Scientist: What surface does the binder cover on this BTB domain-containing protein from Chlamydomonadales? Here are the starting sequences.

Target: MAGRRSPTSSPPARRPARPAPASPPRRTRHADMGALLDAQPDGTADLTLVVGSRRFPVHRAILIARCDYFRQRLEGGFADGAAAELNLPDADPAALELLLRCIYTGAVGIPAALAAAVAELADRLLLPELCSDAQAAVLSGITAETVVGSLLWAERLGGSFSGLLSSLKAWYLEHHEEVQEAAPDGLKRLSVESPDLMVELVGGLSRLAKRRRTA

Binder: GIDEEILKKFKFYKLLKYYLKEYKALYKEYKKLKKKIKKNKDKDSKDYRELERLIFELARIADYMALIFQEELGLSKEEAEEFIEKIVKKVE

Predicted structure:
């Protein structure tokens, strides 16, 4: 039995928490994994992802551990040196850069300008949490000038994006006067690019107008 | 189409099977909705909008599978789409 320390006559005290010591930044898995990604190609990468002219040196084990798409695509043995490169056709290279950082570090900030591209790539690469975060970034960045374009984009994606599409429709209906002022060609664009969506939104406006008359 | 036992030999088979499972589930919903629309004498309704959405989603999943075949087997886009078309017909 280890000996015990006896306090000498001190009353027990309920303490405010001590302030954390001001120390240099701790090493964290987030920071270490980010540095590992940033250090390439100088060291340990064993795979290169290729998107057009952009090349992304990465680590097979990390991709397999953190991403079901890469686990399933890379599992089942190794391709030789000729398969040390993987093409990702039709991927946005800026979106891939953010996606890789998320894989390595667990979280990223998603700039509004990349949110749609990140959502599409995350859906394709089986990263549902990143896809959901990117969809939230699309919605939070919406404006009266951009909502019609986002509606048309989300409609063409189906499935995983149906919740976003519903939220964008609700946003449009709530802000329709702002949209008409900021994007006066919006209904014309809808009528050309998706007449059925335009009809649905106009129907929604009619129902909103009826409820306001009875209030 | 391609025999399931041949498909199992590809190192990307798990990923392919995942997409095929999703495709099959969506196609079942598509067929169910298509029958509903025919029974309702082709009323213009939200059901036509949902049918269009299911078609888009089926196409998107098929495109994801075709991208895998292009990379893993070195097929052209047209060749991969032909392969995927044959494969999905077996689950339709």
């Amino acid at each position: 039995m280890a000996g015990r320390r006896s306090p000498t006559s001190s009353p027990p005290a309920r303490r405010p928490a001590r302030p954390a010591p001001a120390s240099p930044p701790r090493r964290t898995r987030h920071a270490d994994m980010g540095a590992l990604l940033d250090a390439q190609p100088d060291g340990t990468a064993d795979l290169t992802l290729v998107v057009g002219s952009r090349r992304f040196p990465v680590h097979r084990a990390i991709l397999i551990a953190r991403c079901d798409y890469f686990r399933q695509r890379l599992e089942g043995g190794f391709a030789d040196g000729a398969a040390a490169e993987l093409n990702l056709p039709d991927a946005d290279p800026a979106a891939l850069e953010l996606l890789l950082r998320c894989i390595y570090t667990g979280a990223v900030g998603i700039p509004a300008a990349l949110a749609a591209a990140v959502a599409e790539l995350a859906d394709r690469l089986l990263l549902p949490e990143l896809c959901s975060d990117a969809q939230a970034a699309v919605l939070s960045g919406i404006t009266a000038e951009t909502v019609v374009g986002s509606l048309l984009w989300a409609e063409r994606l189906g499935g995983s994006f149906s919740g976003l599409l519903s939220s964008l429709k609700a946003w449009y209906l709530e802000h329709h006067e702002e949209v008409q002022e900021a994007a006066p060609d919006g209904l014309k664009r809808l009528s050309v690019e998706s007449p059925d969506l335009m009809v649905e939104l106009v129907g929604g406006l009619s129902r909103l107008a009826k409820r306001r008359r009875t209030a | 189409g391609i025999d399931e036992e041949i498909l199992k030999k590809f190192k990307f088979y798990k990923l392919l099977k995942y997409y095929l499972k999703e495709y099959k589930a969506l196609y079942k919903e598509y067929k169910k909705l298509k029958k509903k629309i025919k029974k309702n004498k082709d009323k213009d309704s939200k059901d036509y909008r949902e049918l269009e959405r299911l078609i888009f989603e089926l196409a998107r999943i098929a495109d994801y599978m075709a991208l895998i075949f292009q990379e893993e087997l070195g097929l052209s886009k047209e060749e991969a789409e032909e392969f995927i078309e044959k494969i999905v017909k077996k689950v339709e």

Colleague: The minibinder's second and third helices lie across target helices bearing Tyr69, Arg73, Asp123 and Arg124, a strand at Asn87 and a loop around Gly159. All structures and binding effects here are computed predictions, and none is measured.

Scientist: Taking that binder as the parent sequence, what do p.Phe56Met and p.Leu67Phe do in its third helix?

Colleague: The predicted effect is negative. Phe56 rested against target Arg156, and Leu67 against target Pro89 and Arg124. The variant cannot be placed reliably, and neither swap can be singled out.

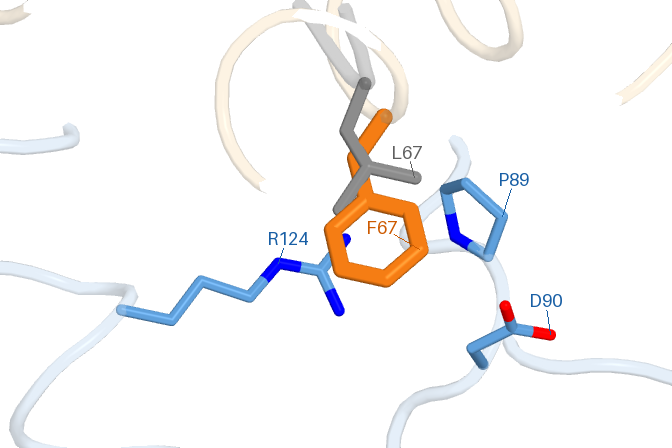
The p.Leu67Phe swap near target Pro89, Asp90 and Arg124, with the old side chain gray, the new orange and target residues blue. Only one of the repeated predictions is pictured each time, with dashes for its possible hydrogen bonds; the text follows the consensus of the predictions, so the two can differ.

Scientist: And p.Lys14His with p.Leu15Val, in the second helix?

Colleague: Also negative, with an uncertain pose. Lys14 formed a salt bridge with target Glu75, while Leu15 nestled against target Tyr69, Gln72 and Arg73. Mostly uncharged histidine and shorter valine may serve those roles poorly.

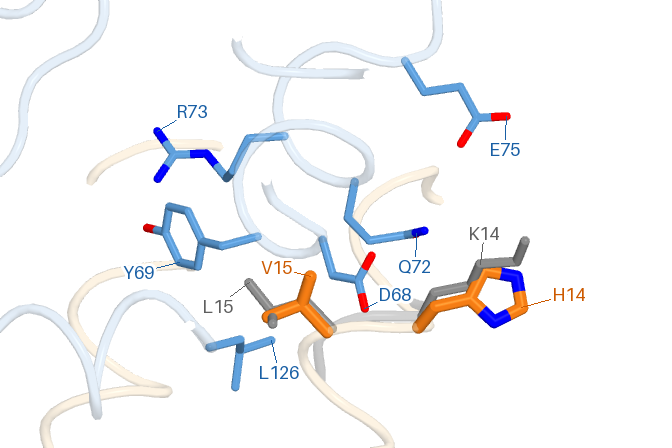
The p.Lys14His and p.Leu15Val swaps near target Tyr69, Gln72, Arg73 and Glu75.

Scientist: What about p.Arg60Pro with p.Leu67Phe?

Colleague: The prediction is negative, and no dependable pose emerges. Arg60 paired with target Asp123 and hydrogen-bonded to the target's Leu157 backbone. Proline can mimic neither interaction and tends to disrupt helices, though Phe67 may contribute too.

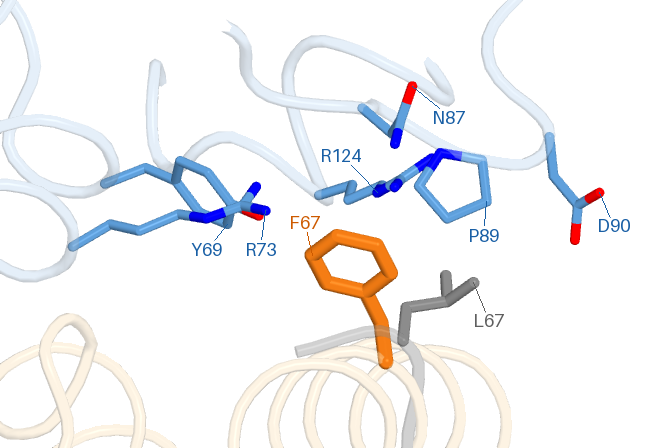
The p.Leu67Phe swap, overlaid on the earlier pose, near target Pro89 and Arg124.

Scientist: How does p.Tyr18Leu fare alone?

Colleague: Its predicted effect on this parent sequence is negative. Tyr18, in the second helix, leaned on target Leu126. Leucine is hydrophobic but smaller, and the uncertain placement leaves the cause open.

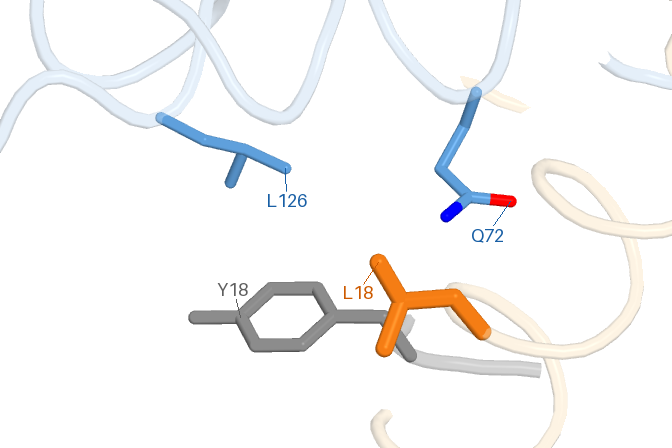
The p.Tyr18Leu swap near target Gln72 and Leu126.

Scientist: Suppose we combine p.Leu15Tyr and p.Leu67Ile?

Colleague: That comes out negative, without a trustworthy pose. Both leucines fitted against the target, so a bulky ring or branching nearer the backbone could spoil the fit.

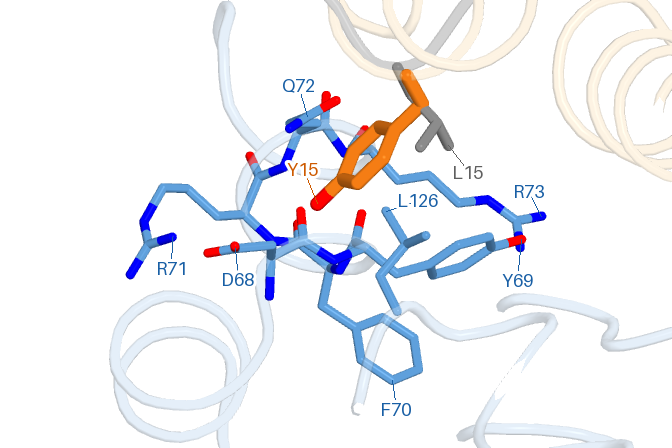
The p.Leu15Tyr swap, overlaid on the earlier pose, near target Tyr69, Gln72 and Arg73.

Scientist: What does p.Asp47Leu do in the third helix?

Colleague: The predicted effect is positive, and Leu47 joins the parent sequence. Neither side chain touches the target consistently, so contacts don't explain it. Leucine's greater preference for helices might help.

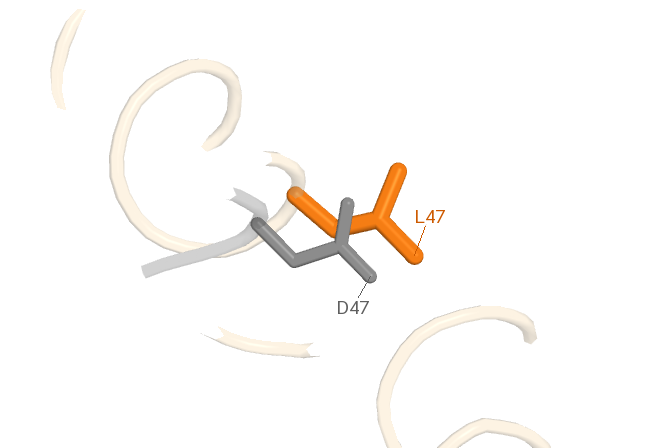
The p.Asp47Leu swap, with no target residue close enough to draw.

Scientist: And p.Glu72Met, further along that helix?

Colleague: Strongly negative, and the predicted pose becomes unreliable. Binder Glu72 formed a salt bridge with target Arg73. Methionine has no charge, which suggests that this pairing matters.

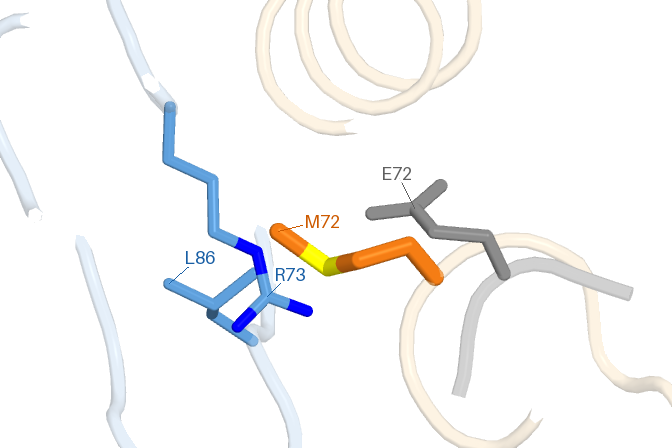
The p.Glu72Met swap, overlaid on the earlier pose, near target Arg73 and Leu86.

Scientist: What of p.Tyr19Met with p.Glu72Tyr?

Colleague: A large negative effect is predicted, again with doubtful placement. The variant gives up that same charge, plus the tyrosine that hydrogen-bonded from the second helix to the target's Arg124 backbone.

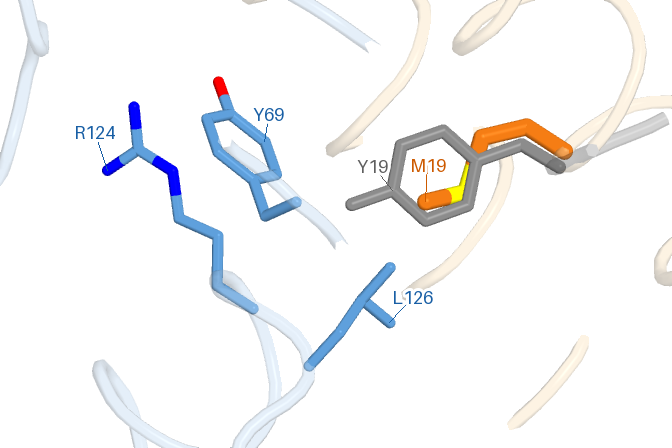
The p.Tyr19Met swap, overlaid on the earlier pose, near target Tyr69, Arg124 and Leu126.

Scientist: How about p.Arg53Ser, in the third helix?

Colleague: This predicted effect is positive, so Ser53 is carried forward. Arginine placed a positive charge near target Lys169, whereas Ser53 hydrogen-bonds to target Gly159, including backbone to backbone. Less repulsion and a closer approach to the loop could both help.

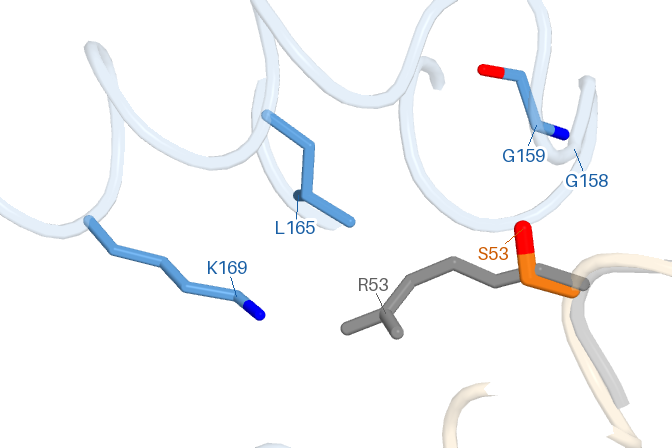
The p.Arg53Ser swap near target Gly158, Gly159 and Lys169.

Scientist: What happens with p.Lys14Arg and p.Tyr19Phe?

Colleague: The prediction is strongly negative. The binder shifts to another pose, with Arg14 at target Asp42 instead of Glu75, and Phe19 at target Leu36 instead of Tyr69 and Arg124. Losing the hydroxyl that could bond to the Arg124 backbone is a plausible cause.

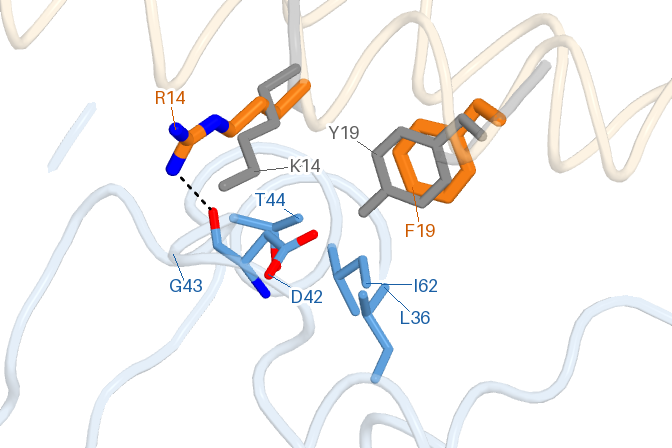
The p.Lys14Arg and p.Tyr19Phe swaps near target Leu36 and Asp42, with the old binder overlaid on the new pose.

Scientist: And p.Tyr19Phe with p.Glu71Asp?

Colleague: Strongly negative too, with no credible placement. Binder Glu71, in the third helix, reached target Arg73 and the Asn87 backbone. Aspartate keeps the charge but may fall short, and the hydroxyl at binder position 19 is again missing.

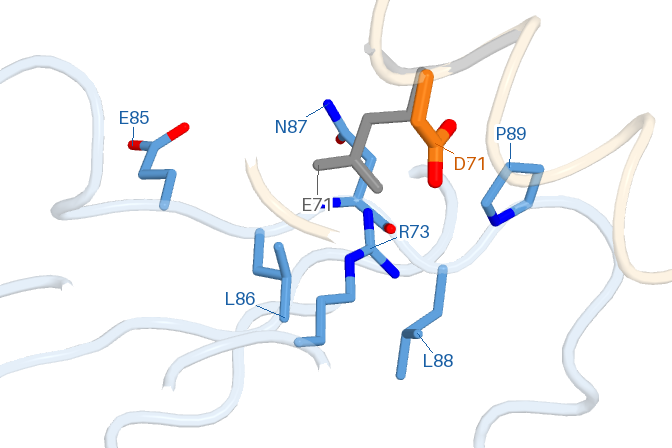
The p.Glu71Asp swap, overlaid on the earlier pose, near target Arg73 and Asn87.

Scientist: What does p.Lys14Arg do by itself?

Colleague: The predicted effect is neutral, so lysine stays. Arginine preserves the salt bridge to target Glu75, though binder Arg49 loses touch with target Asp196. This casts more suspicion on Phe19 in the earlier pairing.

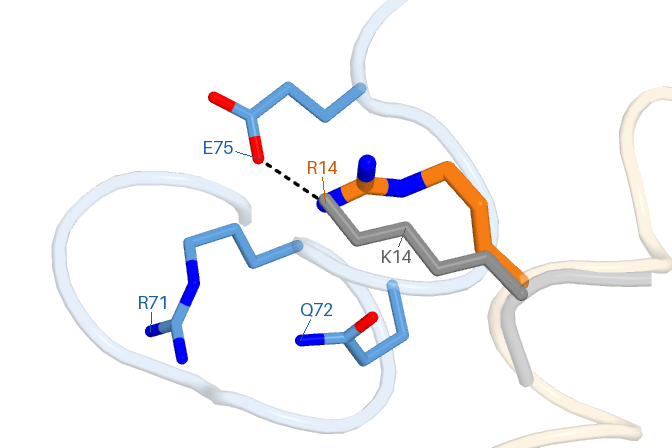
The p.Lys14Arg swap near target Arg71, Gln72 and Glu75.

Scientist: And p.Ser53Val?

Colleague: Here the predicted effect is sharply negative. Valine touches target Gly158 but loses serine's hydrogen bonds to Gly159. Elsewhere, binder Arg49 loses its contact with target Asp196, and binder Glu71 its bond to the target's Asn87 backbone. A branched, nonpolar side chain seems ill suited to this loop.

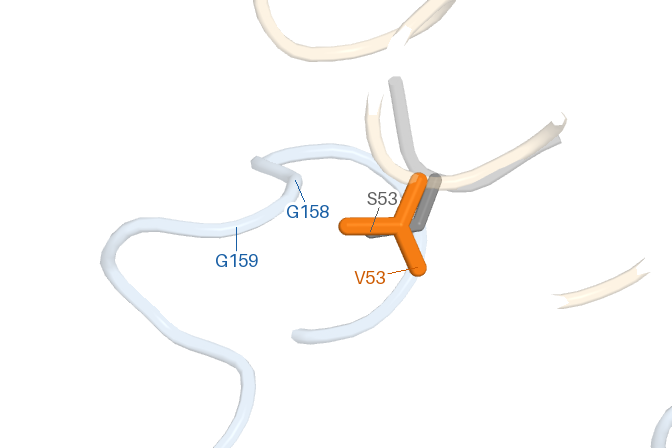
The p.Ser53Val swap near target Gly158 and Gly159.

Scientist: What about p.Ile55Glu with p.Phe56Arg?

Colleague: Together their predicted effect is positive, and both enter the parent sequence. Arg56 keeps phenylalanine's contacts with target Glu155 and Arg156 and adds a hydrogen bond to the Glu155 backbone, while binder Arg49 slips from target Asp196. Binder position 55 has no lasting target contact either way. The new bond may help, but the credit can't be divided.

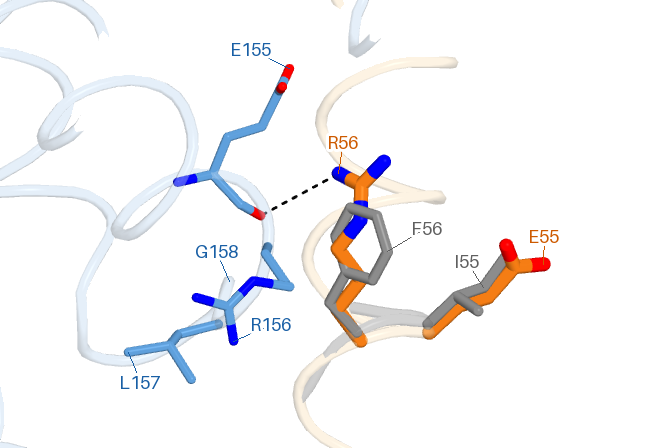
The p.Ile55Glu and p.Phe56Arg swaps near target Glu155 and Arg156.

Scientist: How does p.Lys14Arg fare in this background?

Colleague: Neutral again in the prediction, so it isn't adopted. Arginine retains the bridge to target Glu75 and hydrogen-bonds to target Gln72, but nearby target Arg71 may repel it enough to cancel any gain.

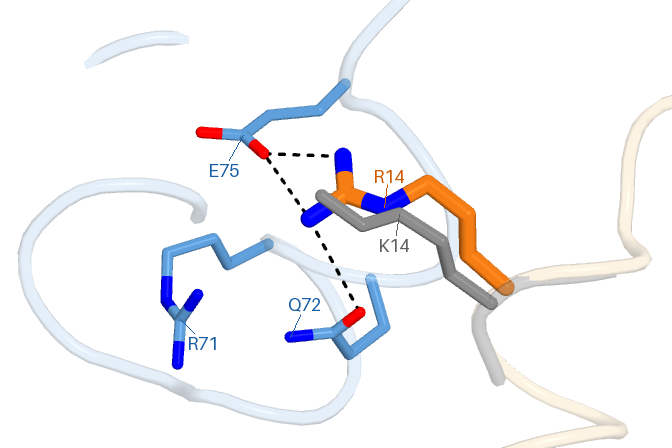
The p.Lys14Arg swap beside target Arg71, Gln72 and Glu75.

Scientist: What if p.Arg60Tyr, p.Tyr64Trp, p.Glu71Val and p.Glu72Ile come together?

Colleague: The predicted effect is heavily negative, and the pose cannot be trusted. Binder Arg60 and Tyr64 both engaged target Asp123, both glutamates paired with target Arg73, and Glu71 also paired with target Arg124. Replacing them with more hydrophobic residues probably dismantles that polar network.

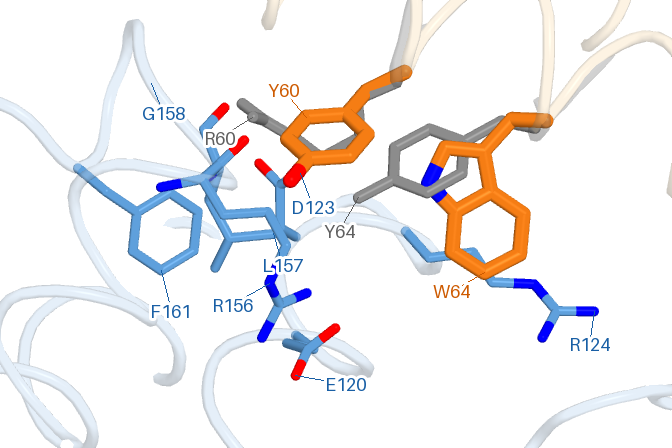
The p.Arg60Tyr and p.Tyr64Trp swaps, overlaid on the earlier pose, near target Asp123, Arg124 and Leu157.

Scientist: And p.Lys11Pro, p.Tyr18Leu, p.Arg56Lys and p.Glu57Gln?

Colleague: The combination has a positive predicted effect and becomes the parent sequence. In a binder loop, Lys11 only grazed target Arg73, whereas Pro11 rests on target Phe78. Leu18 still meets target Leu126, now joined by binder Tyr19. Lys56 keeps the bond to the target's Glu155 backbone and touches Gly158, while Gln57 stays against target Gly159 and adds a bond to the Ser160 backbone. Binder Leu67 and Glu71 lose contact with target Asp90 and Pro89, respectively. No swap earns individual credit, and Leu18, negative alone earlier, may depend on context or be offset by the others.

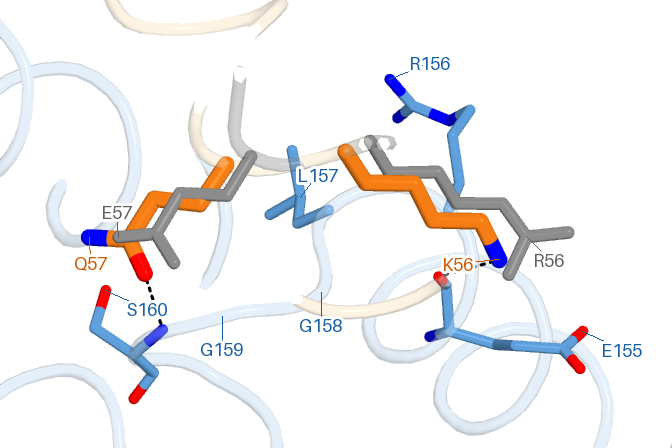
The p.Arg56Lys and p.Glu57Gln swaps near target Glu155, Gly158, Gly159 and Ser160.

Scientist: What does p.Tyr64Phe do?

Colleague: Its predicted effect is strongly negative, leaving no reliable pose. Tyr64 lay against target Asp123 and Arg124 and hydrogen-bonded to Asp123. Only the hydroxyl is removed, so that bond looks important.

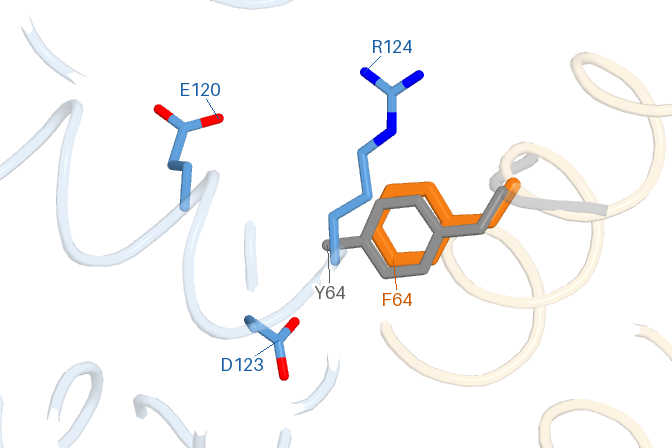
The p.Tyr64Phe swap near target Glu120, Asp123 and Arg124.

Scientist: Which design is best overall?

Colleague: The parent sequence carrying p.Lys11Pro, p.Tyr18Leu, p.Asp47Leu, p.Arg53Ser, p.Ile55Glu, p.Phe56Lys and p.Glu57Gln. It is predicted to be far better than the start, with a confidently modelled interface.

Final binder: GIDEEILKKFPFYKLLKLYLKEYKALYKEYKKLKKKIKKNKDKDSKLYRELESLEKQLARIADYMALIFQEELGLSKEEAEEFIEKIVKKVE

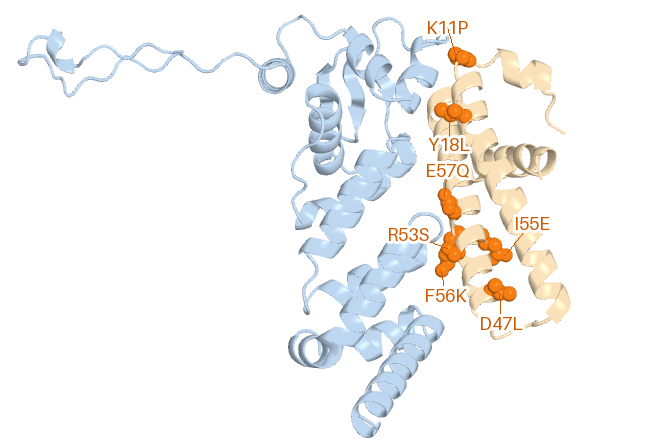
The whole final complex, with the target pale blue, the binder pale orange and side chains that differ from the start as orange spheres.

Scientist: So what does this target want from a binder?

Colleague: The predictions favor precise polar contacts. Single swaps support binder Tyr64 at target Asp123, an acidic binder residue 72 at target Arg73, and small, polar binder Ser53 at the target's Gly159 loop. Combined swaps suggest keeping the binder's Arg60, Tyr19 and Glu71, with Leu15 and Leu67 for packing. They also favor a long basic side chain at binder position 56, bonding to the target's Glu155 backbone, while position 14 accepts lysine or arginine.

The predictions argue against removing the hydroxyl of binder Tyr64, and probably of Tyr19, replacing the salt bridges to target Arg73 and Asp123 with hydrophobic residues, or putting a positive or branched side chain at binder position 53.